Interviewer: We start with a target, the Rorf147 protein, and a 69-residue minibinder.
Target sequence: MKQVRDMDYSSLFPEVDEKKTIANVKRFLSVELPRMERVSHQDITCLKSPVVSDLPKAPASDNKAETTIYRKLYAEQVVWRTSEAIDGCDHISQVLLKRLFADKSAIYDYQLMNELGYGNDRYYFYKNRACLQFADTYLLDDLHTYL
Starting binder: QGAARRIWRELRELRAELREAFRKLKAIIKNPKNRNYKELKKLIQMIEELSKRGKEVLKARRELWRAAQ

The predicted pose of the binder on its target:
Amino acid sequence: MKQVRDMDYSSLFPEVDEKKTIANVKRFLSVELPRMERVSHQDITCLKSPVVSDLPKAPASDNKAETTIYRKLYAEQVVWRTSEAIDGCDHISQVLLKRLFADKSAIYDYQLMNELGYGNDRYYFYKNRACLQFADTYLLDDLHTYL
Amino acid sequence: QGAARRIWRELRELRAELREAFRKLKAIIKNPKNRNYKELKKLIQMIEELSKRGKEVLKARRELWRAAQ
């Protein structure tokens, strides 16, 4: 608390509606990320190096084929930047975010709570913090809602 | 600390640049008649470069938080 007062976190960052921000992050990771993985044909747990060289040398003459390529490139950016944002969180946040949203074998909160040995209050404190950290580390879009 | 303020300001600026680049990318995808594939490649390269800078700034922020505990 004493060192936190000297570096008042809230005065350095705009006030956020934490509840709505957490909801935005959950929606993004549970709905948008899987959709982007399907469009890009990527698995966030098995990413390869980004490949800019896959762009055509010249614009495609078929607008539908060109649109498909551009959508794939967009989705690749979303998936890569999501992976990087998760990696930018602290260790426990990475564990929570990966186990809840990235792994193919979906896991429920109660199962992960048991795996970590956390009680209910501790588990949801860290889960909520993980979502807030993700909103801070994901830079392609602002998932915060502000007061 | 002055370091915390600089990190916050840099993150704000970086996020604004990334969001603008990403908005332009979305616009290119949605408007086939106005597409510029050279601009698309430039935007993707810019997003990747800004993301690299973002990871460095976020690393510095984590180090600052650790030192404050």
How does the starting design sit?

Designer: It is two helices joined by a loop. On helix 1, W8 packs against the target's L12, F13 and P14, R15 reaches the target's backbone at D136 and Y138, and L18 and F22 cover a greasy patch including the target's Y74 and L140. In the loop, R35 pairs with the target's E66. On helix 2, Y37 lies along the target's P56 to P59, I44 meets L55 and L73, and R61 and R62 hold the far end near D136 and G88. All of this is computed: the structures are models, and each effect on binding is a model's score of the interface, not a measurement.

Interviewer: Round one is F22Y/Q69N. Would it help or hurt the interaction with the target?

Designer: The binder's F22 packs on the target's Y74, V78 and L140, while Q69, at the chain's tail, has no real contact with it. The prediction is that the pair hurts, so the reference stays as it was. Y22 keeps all three contacts. Perhaps its added hydroxyl is unwelcome in a mostly nonpolar spot.

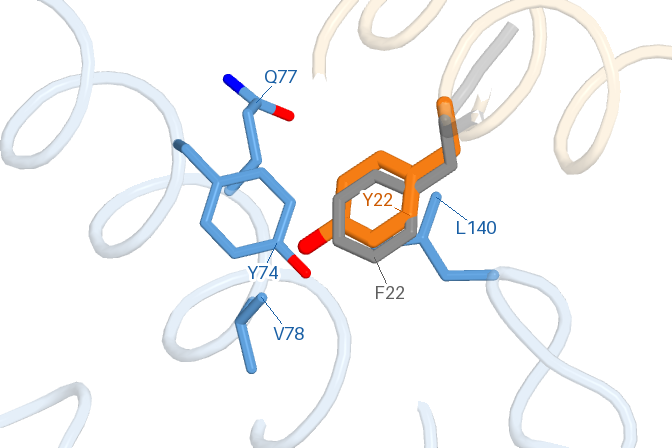
Close-up of F22Y, with the old side chain in gray, the new one in orange and the target's Y74, Q77, V78 and L140 in blue. Dashes in these pictures mark polar contacts in a single prediction; the text goes by what most predictions agree on, which may be fewer bonds.

Interviewer: Round two, L18D/Y37A: better binder, worse binder, or equivalent?

Designer: L18 packs on the target's L139 and L140. Y37 packs on P56, K57, A58 and P59, and its side chain hydrogen-bonds to the backbone of P56. Worse binder, the model predicts, and the reference is unchanged. The variant's pose is too uncertain to read contacts from. A likely reason is that one mutation puts a charge among leucines and the other removes an aromatic ring.

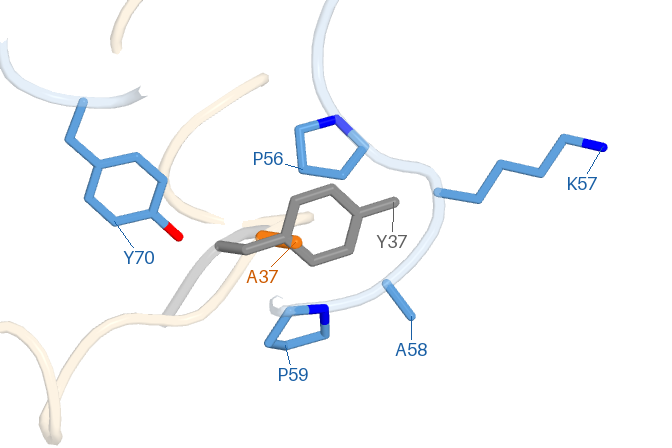
Close-up of Y37A, the variant laid onto the earlier design's pose, with the target's P56, K57, A58, P59 and Y70.

Interviewer: Were the binder to carry R12Q/R19H, how would it fare relative to the reference?

Designer: R12 has no steady contact with the target. R19 packs on the target's D141 and D142 and forms a salt bridge with D142. It is likely far better than the reference, so both mutations are carried forward. Q12 still touches nothing steadily, whereas H19 packs on D141 and hydrogen-bonds to the backbone of L140. Giving up a salt bridge doesn't obviously explain so large a gain, and the contacts leave it open.

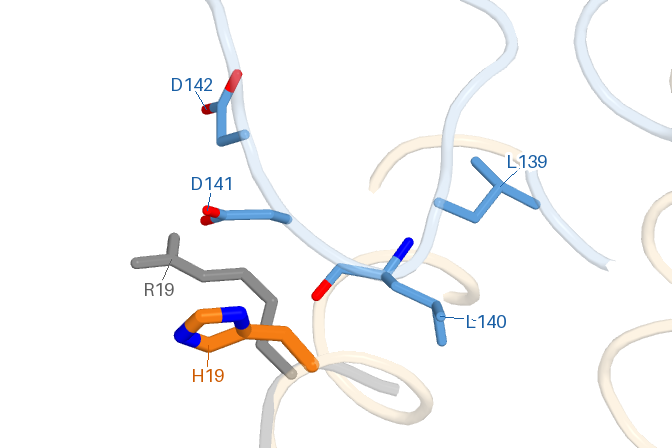
Close-up of R19H with the target's L139, L140, D141 and D142.

Interviewer: Next, R35I/R61P. Help or hurt?

Designer: R35 forms a salt bridge with the target's E66 and a hydrogen bond to N63. R61, on helix 2, pairs with D136. Together the mutations are predicted to hurt badly, and they are dropped. I35 packs on Y70, P61 barely grazes F13, and the whole pose shifts. Proline fits poorly inside a helix, so it is a natural suspect, but the two changes came together.

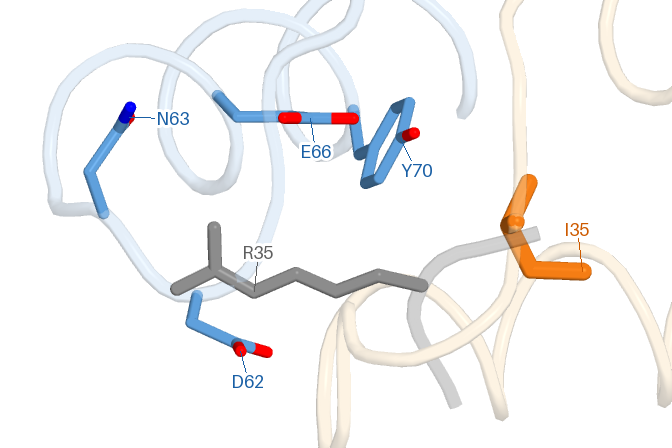
Close-up of R35I with the target's D62, N63, E66 and Y70.

Interviewer: Round five, W8D/L18F. Better, worse, or equivalent?

Designer: In the reference, W8 packs on the target's F13, and L18 on L139 and L140. The model expects a worse binder, so neither mutation is kept. F18 holds both leucines and adds R81, but D8 has no steady contact. Swapping a large aromatic for a small charged group beside a phenylalanine may be the cost, though F18 can't be cleared.

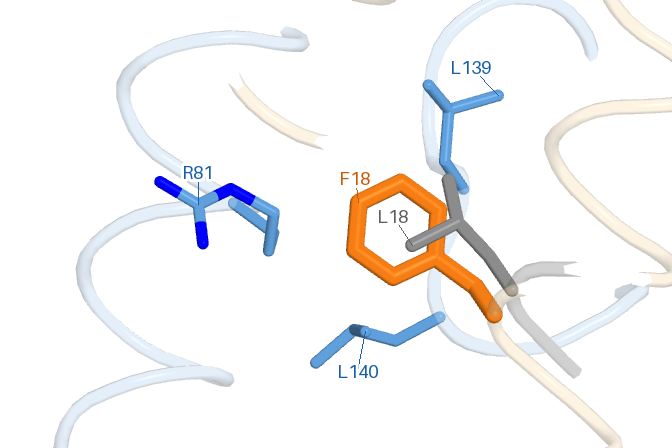
Close-up of L18F with the target's R81, L139 and L140.

Interviewer: And if the binder carried F22M/L40A, how would it compare with the reference?

Designer: F22 still packs on the target's Y74, V78 and L140, and L40, on helix 2, packs on Y70. The pair is likely better than the reference and becomes part of it. M22 keeps Y74 and L140 and exchanges V78 for Q77, while A40 still meets Y70 and the neighboring I44 now touches it too. Methionine's flexibility may suit this patch, but the credit can't be divided.

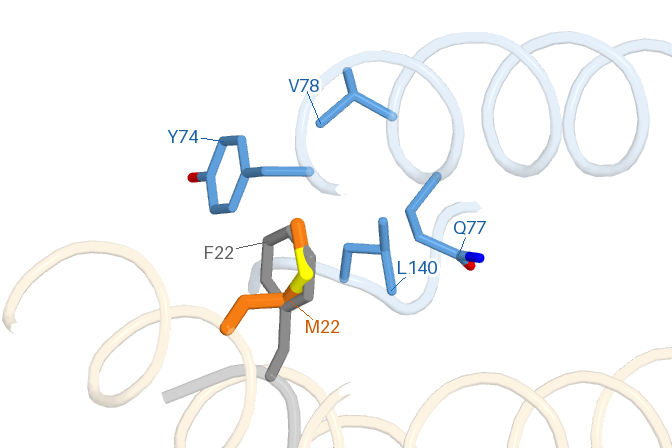
Close-up of F22M with the target's Y74, Q77, V78 and L140.

Interviewer: Would L18M/I44T help or hurt?

Designer: L18 covers the target's L139 and L140. I44, on helix 2, packs on L55, Y70 and L73. Neither, really: the prediction is about level, and the reference stands. M18 keeps both leucines and adds R81, while T44 keeps only L73. A gain at one position may offset a loss at the other.

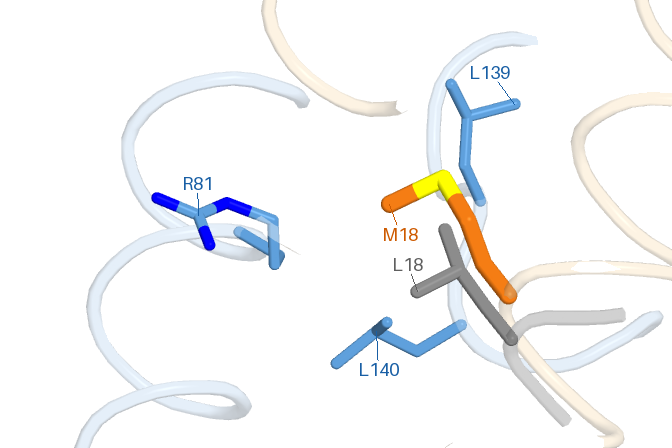
Close-up of L18M with the target's R81, L139 and L140.

Interviewer: Round eight is I44V/K55M. Better binder, worse binder, or equivalent?

Designer: I44 has the same three neighbors as before, and K55 forms a salt bridge with the target's E84. This one is predicted to be a worse binder, and the reference holds. V44 barely reaches L73 and Q77. M55 still packs on E84 but has no charge to pair with it, which may be part of the cost.

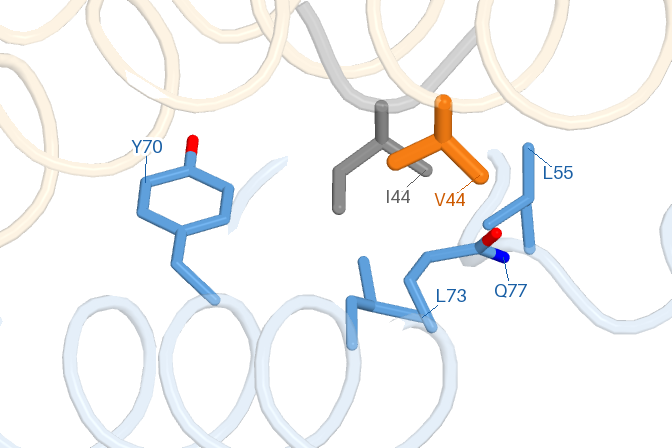
Close-up of I44V with the target's L55, Y70, L73 and Q77.

Interviewer: Suppose it carries L18I/M22L. Where does that leave it against the reference?

Designer: L18 packs on the target's L139 and L140, and M22 on Y74, Q77 and L140. Likely far worse than the reference, so both are discarded. I18 keeps its leucines and L22 loses only Q77, yet the binder's L25 and I29 both lose Y74. Even greasy-for-greasy swaps seem to disturb the packing here, though which one does so is unclear.

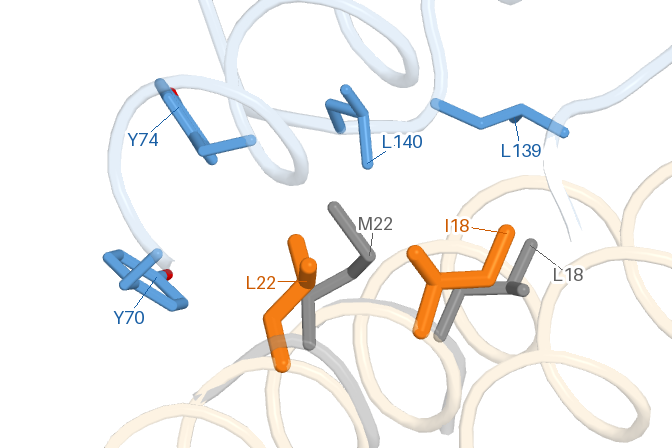
Close-up of M22L and L18I, the old binder laid onto the new pose, with the target's Y70, Y74, L139 and L140.

Interviewer: R35M/K55R: help or hurt?

Designer: In the current reference R35 makes only marginal contact, with the target's D62, while K55 keeps its salt bridge with E84. Help, according to the prediction, and both mutations join the reference. M35 packs on N63, E66 and Y70. R55 keeps the salt bridge, despite sitting near the target's like-charged R81. The new packing at 35 is a plausible source of the gain, but it isn't isolated.

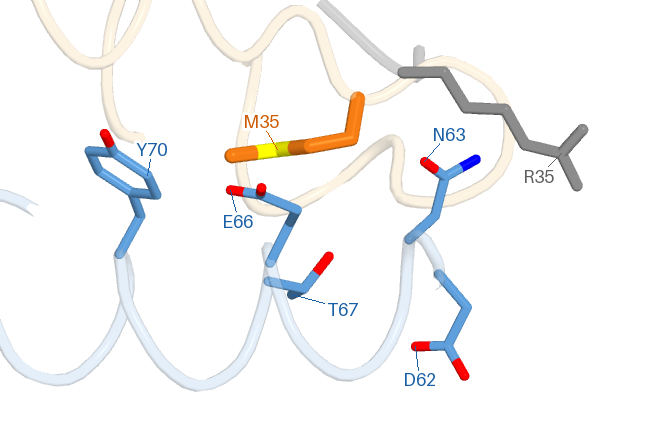
Close-up of R35M with the target's D62, N63, E66, T67 and Y70.

Interviewer: Then A4W/K26T. Better, worse, or equivalent?

Designer: Both are on helix 1: A4 packs on the target's Y9, and K26 on Y74. The model calls it equivalent, so the reference stays put. W4 still packs on Y9, with no new partner for all its size, and T26 barely reaches Y74. That may be why nothing is gained.

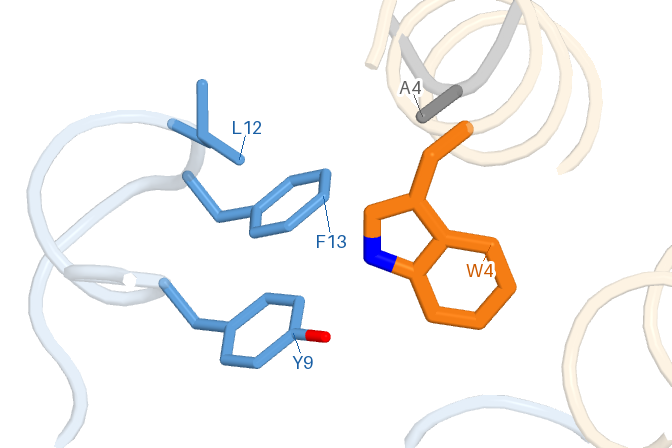
Close-up of A4W with the target's Y9, L12 and F13.

Interviewer: How would R15W/L25H fare relative to the reference?

Designer: R15 is busy: its side chain hydrogen-bonds to the target's backbone at A135, D136 and Y138, and it packs on L139, D141 and D142. L25 packs on Y74. Likely far worse than the reference, which is kept. W15 holds only L139, while H25 still meets Y74. Tryptophan's bulk may be hard to fit here, but L25H could share the blame.

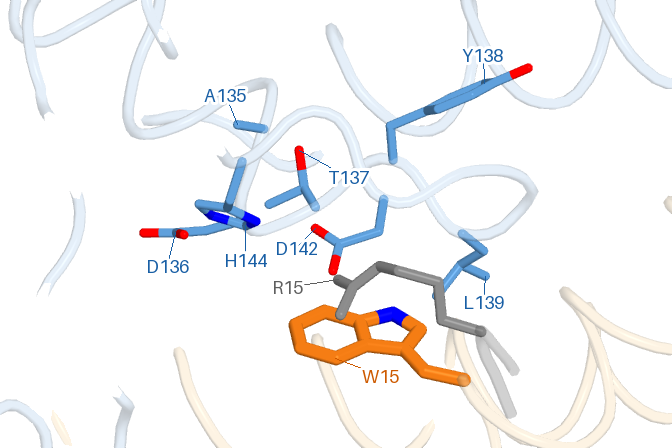
Close-up of R15W with the target's A135, D136, T137, Y138, L139, D142 and H144.

Interviewer: R15W returns, now as Q1H/R15W. Does it help or hurt?

Designer: R15 has the same contacts as before, and Q1 barely brushes the target's L12. It is predicted to hurt badly again, and nothing is carried forward. This time W15 packs on D136, L139 and H144 and hydrogen-bonds to the backbone of Y138, while H1 touches nothing steadily. With Q1 so marginal, W15 is the likelier problem, and its bulk remains a reasonable guess.

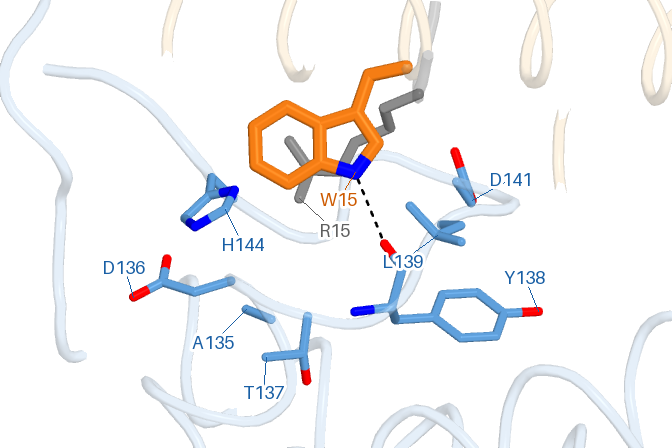
Close-up of R15W with the target's A135, D136, T137, Y138, L139, D141 and H144.

Interviewer: R15K/E48N keeps the charge at 15. Better, worse, or equivalent?

Designer: R15 is as described. E48, on helix 2, packs on the target's V52 and S53 and hydrogen-bonds to S53 and Q77. A far worse binder, the model predicts, so the reference remains. K15 keeps the backbone of D136 and packing on L139, and N48 keeps only Q77. Contacts thin out at both positions, and the round can't say which matters more.

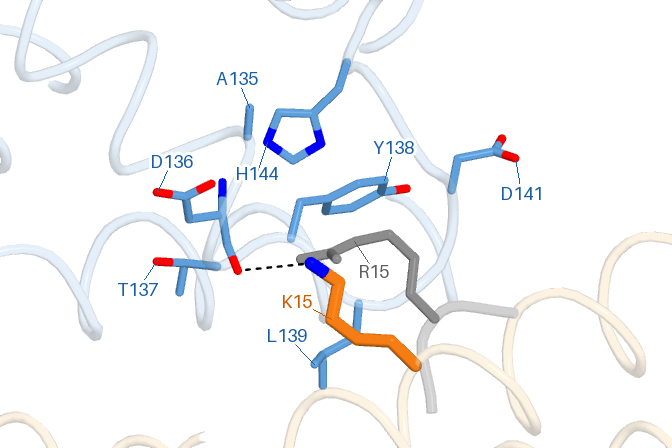
Close-up of R15K with the target's A135, D136, T137, Y138, L139, D141 and H144.

Interviewer: With L58Y/R62W on board, how does it compare with the reference?

Designer: Near the end of helix 2, L58 packs on the target's T137, while R62 packs on G88 and hydrogen-bonds to the backbone of D87 and C89. Likely far worse than the reference, and both are rejected. Y58 actually gains neighbors, E84, A85 and G88, but W62 barely touches H91. Losing R62's polar contacts is the likelier cause, though not a proven one.

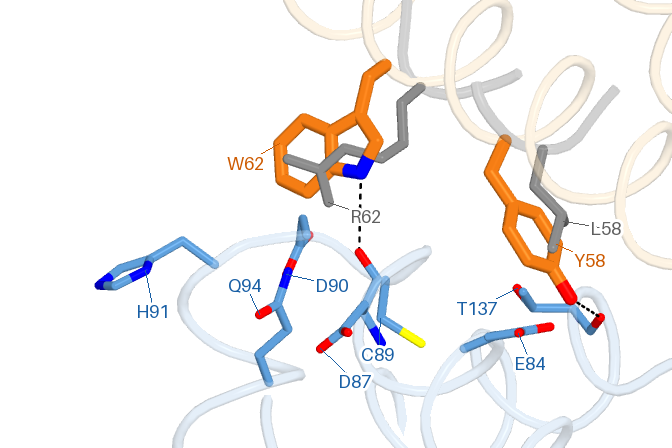
Close-up of L58Y and R62W with the target's E84, D87, C89, D90, H91, Q94 and T137.

Interviewer: Q1I/R15H: help or hurt?

Designer: Q1 is still marginal, and R15 still has its full set of contacts. The prediction is that it hurts badly, so the reference doesn't move. I1 gains packing on the target's M7 and Y9. H15 keeps the backbone of Y138, L139 and D142. The contacts don't clearly explain so large a loss.

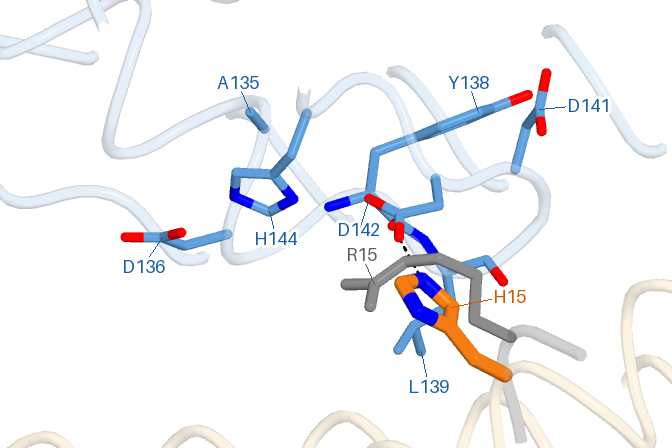
Close-up of R15H with the target's A135, D136, Y138, L139, D141, D142 and H144.

Interviewer: Round seventeen, R15L/Y37H. Better binder, worse binder, or equivalent?

Designer: R15 has the contacts we've discussed. Y37 packs on the target's A58, P59, E66 and Y70 and hydrogen-bonds to the backbone of P56. Equivalent, by prediction, and the reference is retained. L15 packs only on L139. H37 stays on P56, A58, P59 and E66 and hydrogen-bonds to E66, which may compensate. So losing R15's hydrogen bonds can't by itself account for the earlier failures.

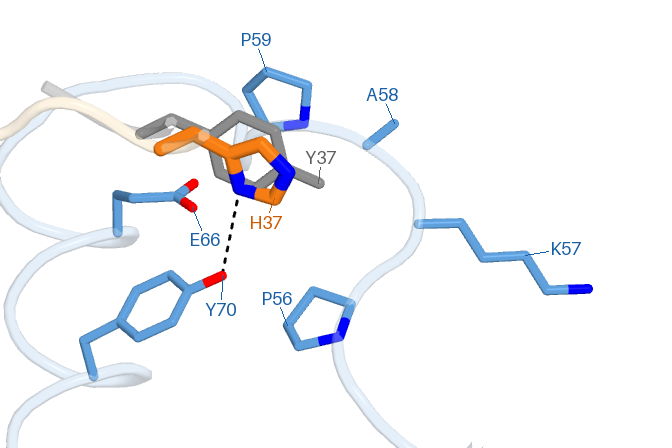
Close-up of Y37H with the target's P56, K57, A58, P59, E66 and Y70.

Interviewer: Which design comes out on top?

Designer: The reference from R35M/K55R, with R12Q, R19H, F22M, L40A, R35M and K55R all in place. It is predicted to be far better than the start.
Final binder: QGAARRIWRELQELRAELHEAMRKLKAIIKNPKNMNYKEAKKLIQMIEELSKRGREVLKARRELWRAAQ

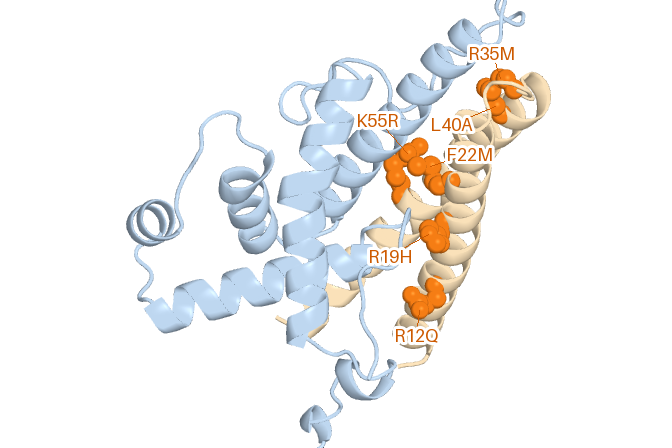
The whole final complex, target pale blue and binder pale orange, with the side chains that differ from the start as orange spheres.

Interviewer: So what does this target want from a binder?

Designer: The predictions favor a greasy, well-fitted stripe on helix 1. Position 18 wants leucine or perhaps methionine against the target's L139 and L140, and 22 wants methionine against Y74, Q77 and L140. W8 is worth keeping by F13. At 19, histidine looks much better than arginine, though R12Q came with it.

In the loop, methionine at 35 suits N63, E66 and Y70. On helix 2, position 37 favors a ring that can hydrogen-bond, 44 tolerates some trimming, and 55 wants a positive charge facing E84. R62 seems worth keeping for the backbone around G88, and E48 for S53 and Q77.

Position 15 needs the most caution. Arginine is the safe choice; tryptophan, lysine and histidine all come with large predicted losses, yet leucine holds level alongside Y37H.

As for what to avoid: a charge among the leucines, a proline within helix 2, and the assumption that similar greasy side chains are interchangeable. Most mutations came in pairs, so these are leanings to test one at a time, and whether any of these designs really binds is unknown.